# Antibody substitutions against a clostridial ThiS family protein

The target is a ThiS family protein from Clostridia: MNITVQLYPPLKFPDGAEYHQLEVKEGLSIGDLLKRLEAEGAFGDYSYQAVFAMVENDVAINDYILKAGQTVKILLRPAGG

The starting Fv, with heavy (HC) and light (LC) chains each numbered sequentially, is: VH: EVQLVESGGGLVQPKGSLKLSCAASGFTFSDYPMNWVRQAPGKGLEWVARIVPDGDSYVTYYADSVKDRFTISRDDSQSMLYLQMNNLKTEDTAMYYCVRGKFKYWGQGTSVTVSS VL: DIQMTQSPASLSASVGETVTITCRASGNIKGYLAWFQQKQGKSPQLLVYNAKTLEDGVPSRFSGSGSGTQYSLKINSLQPEDFGSYYCQHSGGEEMTFGGGTKLEIK

Predicted structure:
């Protein structure tokens, strides 16, 4: 299935794009996605625990199971919080 | 400002042990993977180990050359990174650098000499 | 398990010349590549990350390029302060491997 990953600034992909489409297996969780993206290097200096995900304008917990065609917005957690 | 300050280097005999420390400041330490990188005299850079925060635990990675002899660890409450080096060999002689995440910030290094 | 092959191992050039250093990855690293400069007796300094993005404060005569398995660092109009060693690094994945280095000597 295909999903869209949107990195919110200052996060970005190496090609400078804010959005990438990814082909992923059905049943992929938000937590699995974040670990995959960190391992690929998408979060720069940050570990995946420094970010959070939103799906359909709601914060998605790590156990949330993604559906085809969804957009996952990934943001840094607020500093000092 | 981001600062990384290594310590604990020195002269040690083969098969000996040494523990390196790195004091971090100027950033939220627990948000970042941390690395050790070494450089033998007159040689290139060699990545040694990385430690990534994972909830209340950590994921660690090692270069094959140090696997099972070195242990990377961290204390996020004190903003400290460590490298426990056991069963040292002469080829472990190097400058050891503490490095944040994707390698923008490097410490000054601490020198380790393994010699009979 | 990505291996980085950097060339040339050494290079001599005159002030004002343009040089190119190359780095080849044993597999597709998707642009997750960094370039470092190291002056003798100093810690390495990041020049380029994500293959093409200049670190803040790096002169615009430096540029990174490439994709997939082939990457390059170009230095236009060499200055005396540019001599030293240069390293590429795969900055993604589980192991953060460096290239063998290039020693740049000014004639």
């Amino acid at each position: 299935m295909n999903i869209t990953v949107q990195l919110y600034p200052p996060l970005k992909f190496p090609d400078g794009a804010e959005y990438h489409q990814l082909e992923v297996k059905e049943g992929l969780s938000i937590g699995d996605l974040l670990k995959r993206l960190e391992a690929e290097g998408a979060f720069g200096d940050y570990s995946y625990q420094a970010v959070f995900a939103m799906v359909e304008n709601d914060v998605a917990i790590n156990d949330y199971i993604l559906k085809a065609g969804q957009t996952v917005k990934i943001l840094l957690r607020p500093a000092g919080g | 400002e981001v600062q990384l300050v290594e310590s604990g280097g020195g002269l040690v005999q083969p098969k000996g042990s040494l523990k390196l420390s790195c004091a971090a400041s100027g950033f939220t330490f627990s948000d970042y993977p941390m690395n050790w990188v070494r450089q033998a005299p007159g040689k290139g850079l060699e990545w040694v180990a990385r430690i990534v925060p994972d909830g209340d635990s950590y994921v660690t990675y090692y270069a094959d050359s140090v696997k099972d002899r070195f242990t990377i660890s961290r204390d996020d409450s004190q903003s400290m990174l460590y490298l426990q080096m056991n069963n040292l060999k002469t080829e472990d002689t190097a400058m050891y650098y503490c490095v944040r995440g994707k390698f923008k910030y490097w410490g000054q290094g601490t020198s380790v000499t393994v010699s009979s | 398990d990505i291996q980085m092959t950097q060339s040339p191992a050494s290079l001599s050039a005159s002030v004002g010349e343009t040089v190119t250093i190359t780095c080849r990855a044993s597999g597709n690293i998707k642009g997750y590549l960094a370039w470092f400069q190291q002056k003798q007796g100093k810690s390495p300094q990041l020049l380029v990350y994500n293959a093409k993005t200049l670190e803040d404060g790096v002169p615009s005569r430096f540029s990174g390029s490439g994709s997939g398995t082939q990457y390059s660092l170009k230095i236009n109009s060499l200055q005396p302060e540019d001599f030293g060693s240069y390293y590429c690094q795969h900055s993604g994945g589980e192991e953060m491997t460096f290239g063998g280095g290039t020693k740049l000597e000014i004639k």

All structures and binding effects described here are predicted by computation, not measured at the bench.

Design 1. HC P to Q at position 33, with LC Y to Q at position 32, lowers predicted affinity. In the starting design, HC P33 rests on target Y46 and S47, while LC Y32 covers target P14, E40, G41 and A42. The variant cannot be placed reliably, but flexible glutamines probably substitute poorly for these packing rings.

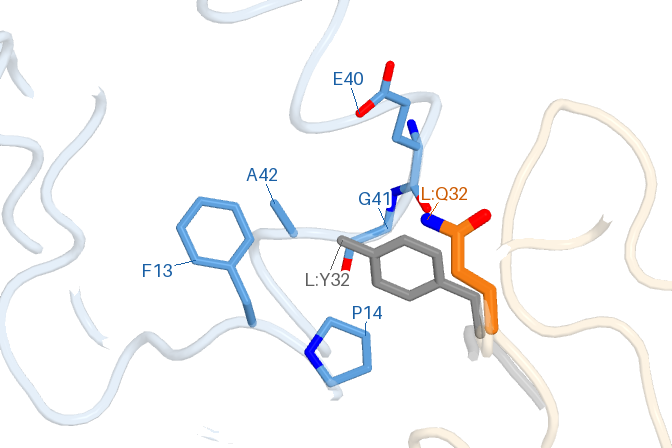
LC Y to Q at position 32, overlaid on the earlier pose near target P14 and E40 to A42, with the old side chain gray, the new orange and the target blue. In every panel, a dashed line is a polar contact in that particular model; the text goes by what most predictions agree on, which may be fewer bonds.

Design 2. With HC D to P at position 31 and HC G to Y at position 101, predicted affinity falls. HC D31 hydrogen-bonds to target S47 through its backbone, and HC G101 grazes target D45. No dependable pose emerges; proline could distort that backbone, or tyrosine could crowd CDR-H3.

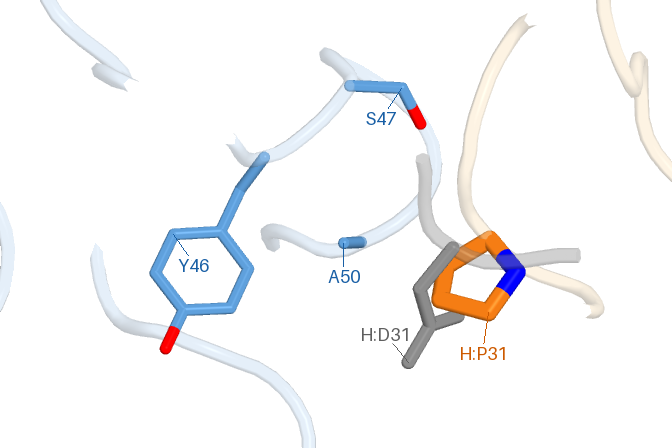
HC D to P at position 31, beside target Y46, S47 and A50.

Design 3. HC V to I at position 52 and HC F to Y at position 103 raise predicted affinity. Valine only brushes the target, whereas the longer isoleucine packs against target E38 and Y48, plausibly filling spare room. HC Y103 gains a hydrogen bond to target D45, through its backbone rather than its new hydroxyl. Although HC P33 and K102 lose some packing, this pair becomes the current lead.

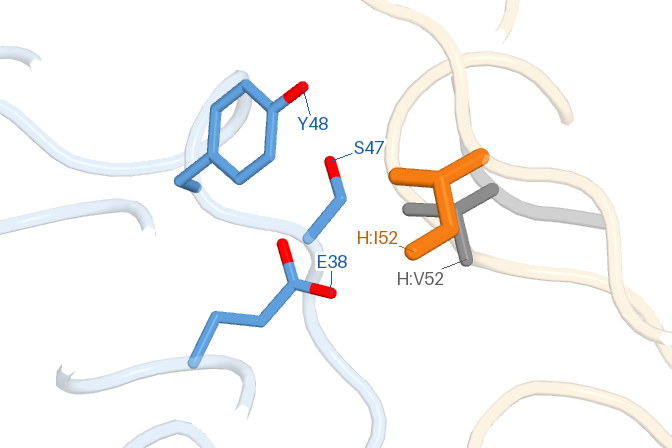
HC V to I at position 52, with target E38, S47 and Y48.

Design 4. Predicted affinity drops with HC S to F at position 30 and HC D to S at position 54. HC S30 contributes little contact, but HC D54 forms a salt bridge with target K35 and both packs against and hydrogen-bonds to target Y48. The new pose is uncertain. Serine cannot supply that charge, though the bulky phenylalanine may also matter.

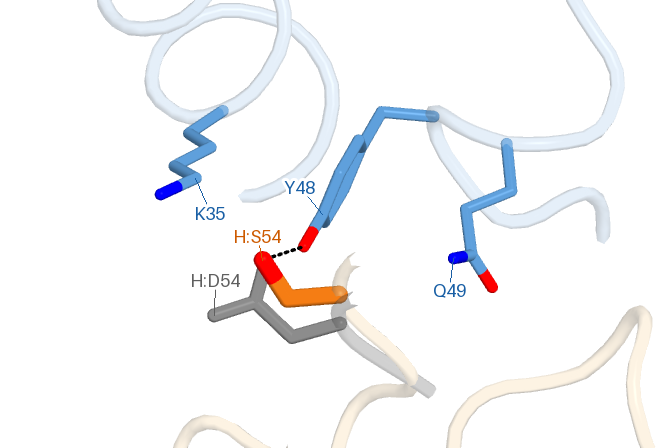
HC D to S at position 54, near target K35, Y48 and Q49.

Design 5. Combining HC P to G at position 53 with LC N to V at position 50 sends predicted affinity sharply down. In the current lead, the HC P53 backbone hydrogen-bonds to target Y48, and LC N50 lies against target P14. Glycine may loosen CDR-H2, or branched valine may fit badly, but there is no trustworthy pose to check.

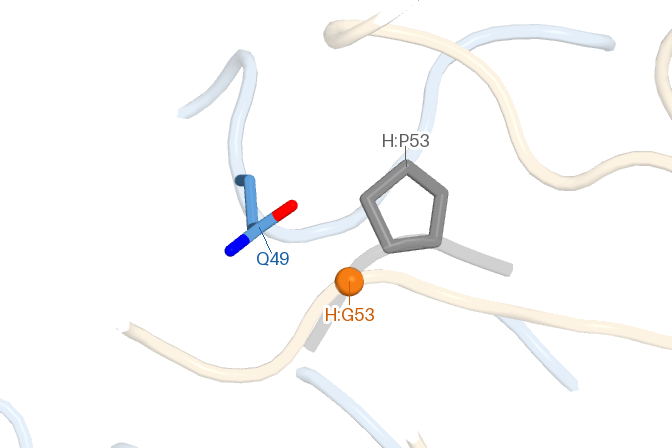
HC P to G at position 53, next to target Q49.

Design 6. HC P to I at position 53 and HC Y to S at position 103 leave predicted affinity about level. Their backbone hydrogen bonds to target Y48 and D45 disappear, as does HC I52 packing on target E38. HC K102 gains a salt bridge to that glutamate, which may compensate. The current lead stays.

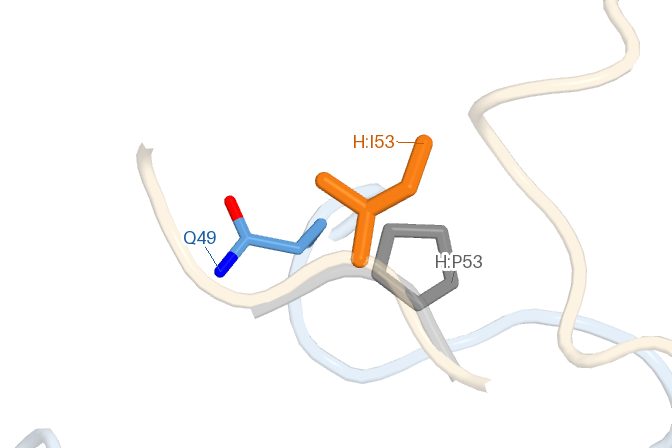
HC P to I at position 53, alongside target Q49.

Design 7. Predicted affinity hardly moves with HC Y to F at position 32 and LC T to A at position 53. Phenylalanine keeps the packing on target D45 and Y46, suggesting that the hydroxyl is dispensable. Alanine, like threonine, only skims target K12. The HC P53 bond to target Y48 is lost, and neither substitution is kept.

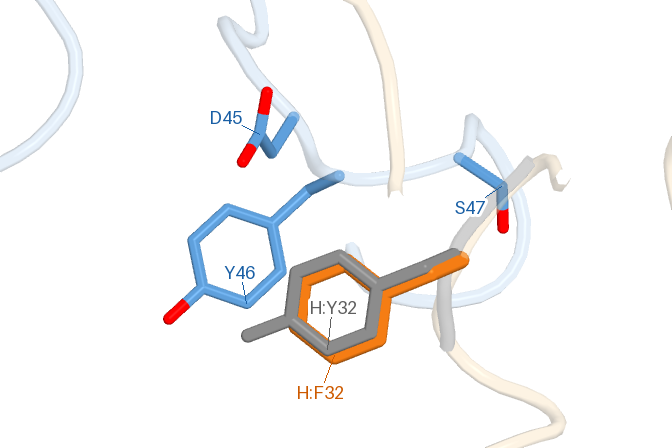
HC Y to F at position 32, with target D45, Y46 and S47.

Design 8. With HC K to R at position 102 and HC K to G at position 104, predicted affinity rises. Arginine retains the lysine's contacts with target E38, G41 and D45, adding a salt bridge to target E38, a hydrogen bond to the target A39 backbone and packing on target G44. Its guanidinium can serve several acceptors at once, which likely suits this acidic helix. HC G104 bonds through its backbone to target D45, which the lysine merely grazed. Despite losses that include the HC R100 salt bridge to target D45, both substitutions enter the current lead.

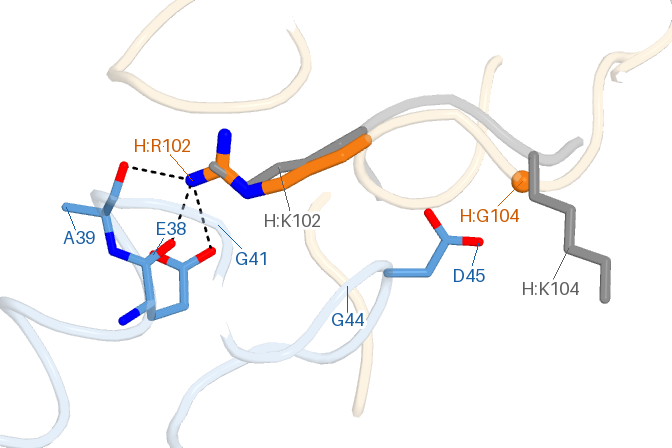
HC K to R at position 102 and K to G at position 104, with target E38, A39, G41, G44 and D45.

Design 9. HC P to Y at position 53, together with LC G to V at position 93, cuts predicted affinity steeply. HC P53 now touches target S47 to Q49 only lightly, while LC G93 makes a backbone-to-backbone hydrogen bond with target A39. The variant has no convincing pose. Valine could obstruct that close approach, or tyrosine could be too large.

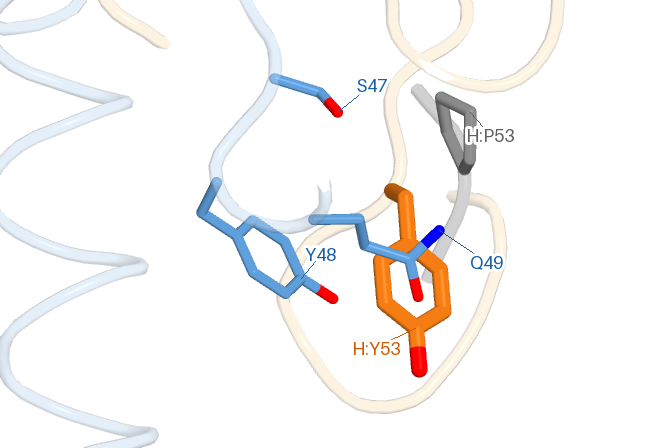
HC P to Y at position 53, overlaid on the earlier pose beside target S47, Y48 and Q49.

Design 10. Predicted affinity falls a long way with HC G to N at position 55 and LC N to E at position 50. HC N55 preserves the backbone bond to target Q49. LC E50 still packs on target P14 and adds a salt bridge with target K12. These contacts do not explain the loss.

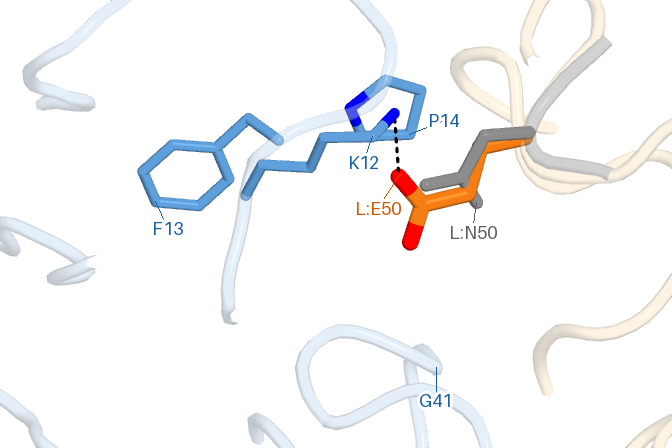
LC N to E at position 50, near target K12, F13, P14 and G41.

Design 11. LC N to P at position 50 and LC T to A at position 53 bring a large fall in predicted affinity. Proline keeps contact with target P14, but alanine gives up the packing that threonine now makes on target K12. HC Y103 also loses its packing on target G44 and D45. Since the same alanine was tolerated in design 7, albeit in an earlier lead, proline is the likelier cause.

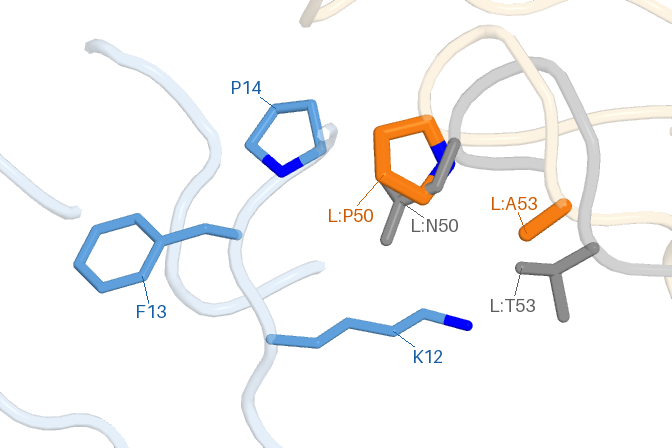
LC N to P at position 50 and T to A at position 53, with target K12, F13 and P14.

Design 12. Under HC Y to H at position 32 and LC S to R at position 91, predicted affinity declines. Histidine keeps the ring packing and adds a hydrogen bond to the target D45 backbone, while the new arginine only brushes the target. HC R100 regains its salt bridge, but HC R102 loses its hold on target A39 and G41, and HC G104 its bond to target D45. Disturbing CDR-H3 may outweigh the gains.

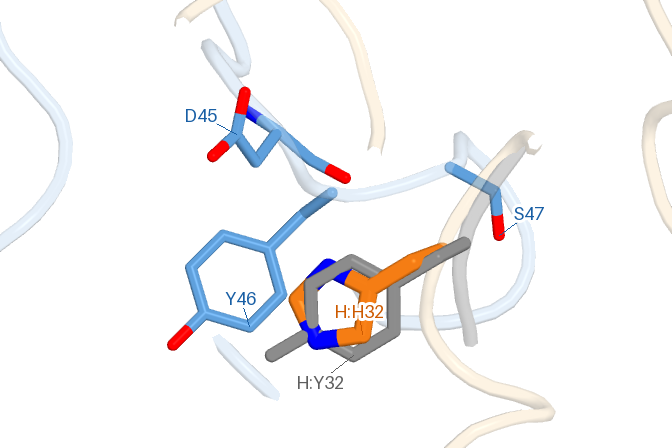
HC Y to H at position 32, beside target D45, Y46 and S47.

Design 13. Predicted affinity climbs with HC P to N at position 53 and LC M to L at position 96. Asparagine, like proline, only skims target Y48 and Q49, and neither residue at LC 96 makes steady target contact. Elsewhere, HC D31 gains a salt bridge with target R77, while HC G55 loses its bond to target Q49. The benefit may be indirect, through loop shape. Both substitutions join the current lead.

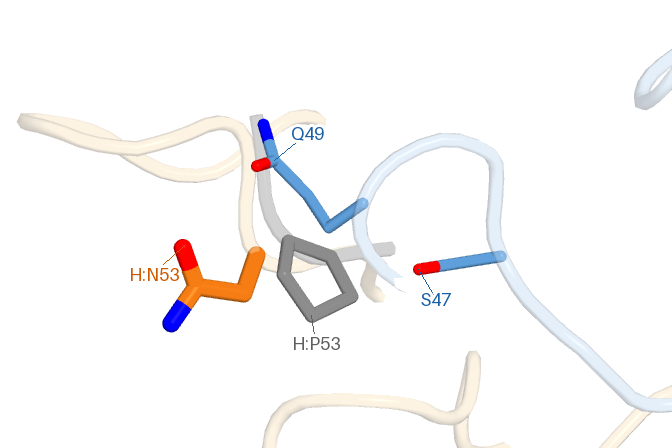
HC P to N at position 53, near target S47 and Q49.

Design 14. HC Y to K at position 32, paired with LC G to L at position 92, lowers predicted affinity greatly. Lysine removes the ring lying on target D45 and Y46, and leucine adds bulk where glycine skirts target A39 to G41. Either could be responsible, and the variant's pose remains unresolved.

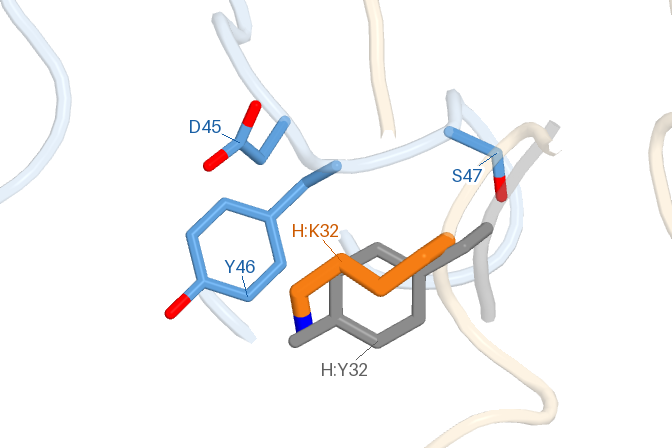
HC Y to K at position 32, with target D45, Y46 and S47.

Design 15. With HC Y to F at position 105 and LC Y to I at position 32, predicted affinity drops steeply. Neither ring at HC 105 contacts the target consistently. LC I32 retains only target E40 from the tyrosine's four packing partners, and HC P33 slips off target Y46. Losing the broad aromatic face at LC 32 is the likelier explanation.

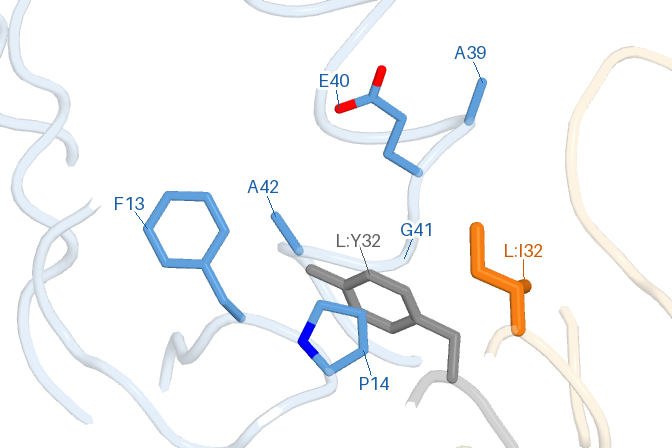
LC Y to I at position 32, near target P14 and A39 to A42.

Design 13 is the best overall, carrying HC I52, N53, R102, Y103 and G104, plus LC L96. Its predicted affinity is far above the start, with moderate confidence in the modelled interface.

Its sequence is: VH: EVQLVESGGGLVQPKGSLKLSCAASGFTFSDYPMNWVRQAPGKGLEWVARIINDGDSYVTYYADSVKDRFTISRDDSQSMLYLQMNNLKTEDTAMYYCVRGRYGYWGQGTSVTVSS VL: DIQMTQSPASLSASVGETVTITCRASGNIKGYLAWFQQKQGKSPQLLVYNAKTLEDGVPSRFSGSGSGTQYSLKINSLQPEDFGSYYCQHSGGEELTFGGGTKLEIK

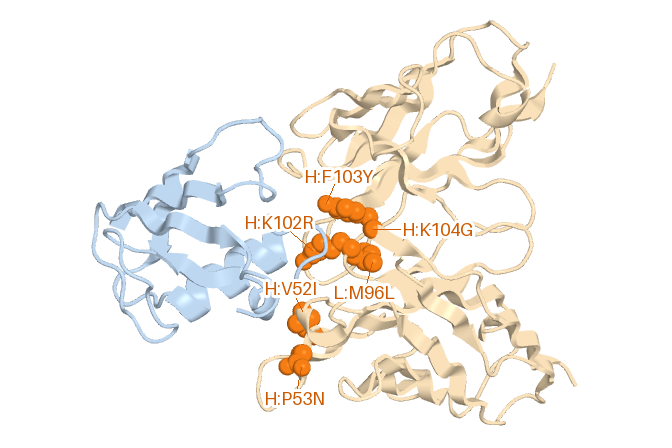
The final complex, with the target pale blue, the binder pale orange and the substituted side chains as orange spheres.

The predictions favor a binder that meets the target's acidic helix with positive charge: HC R50 and R102 at target E38, and LC K30 at target E40. Target D45 takes backbone hydrogen bonds from HC 102 to 104. Aspartates at HC 54 and 31 pair with target K35 and R77, and the HC 31 backbone holds target S47. For packing, the favored residues are tyrosine at LC 32 across target P14 and E40 to A42, tyrosine or phenylalanine at HC 32 on target D45 and Y46, proline at HC 33, and isoleucine at HC 52 against target Y48.

Because substitutions came in pairs, individual preferences remain inferences. The predictions argue against removing the ring at either position 32, adding bulk at LC G92 or G93, and replacing LC N50, where all three alternatives accompany large predicted losses, even one that adds a salt bridge.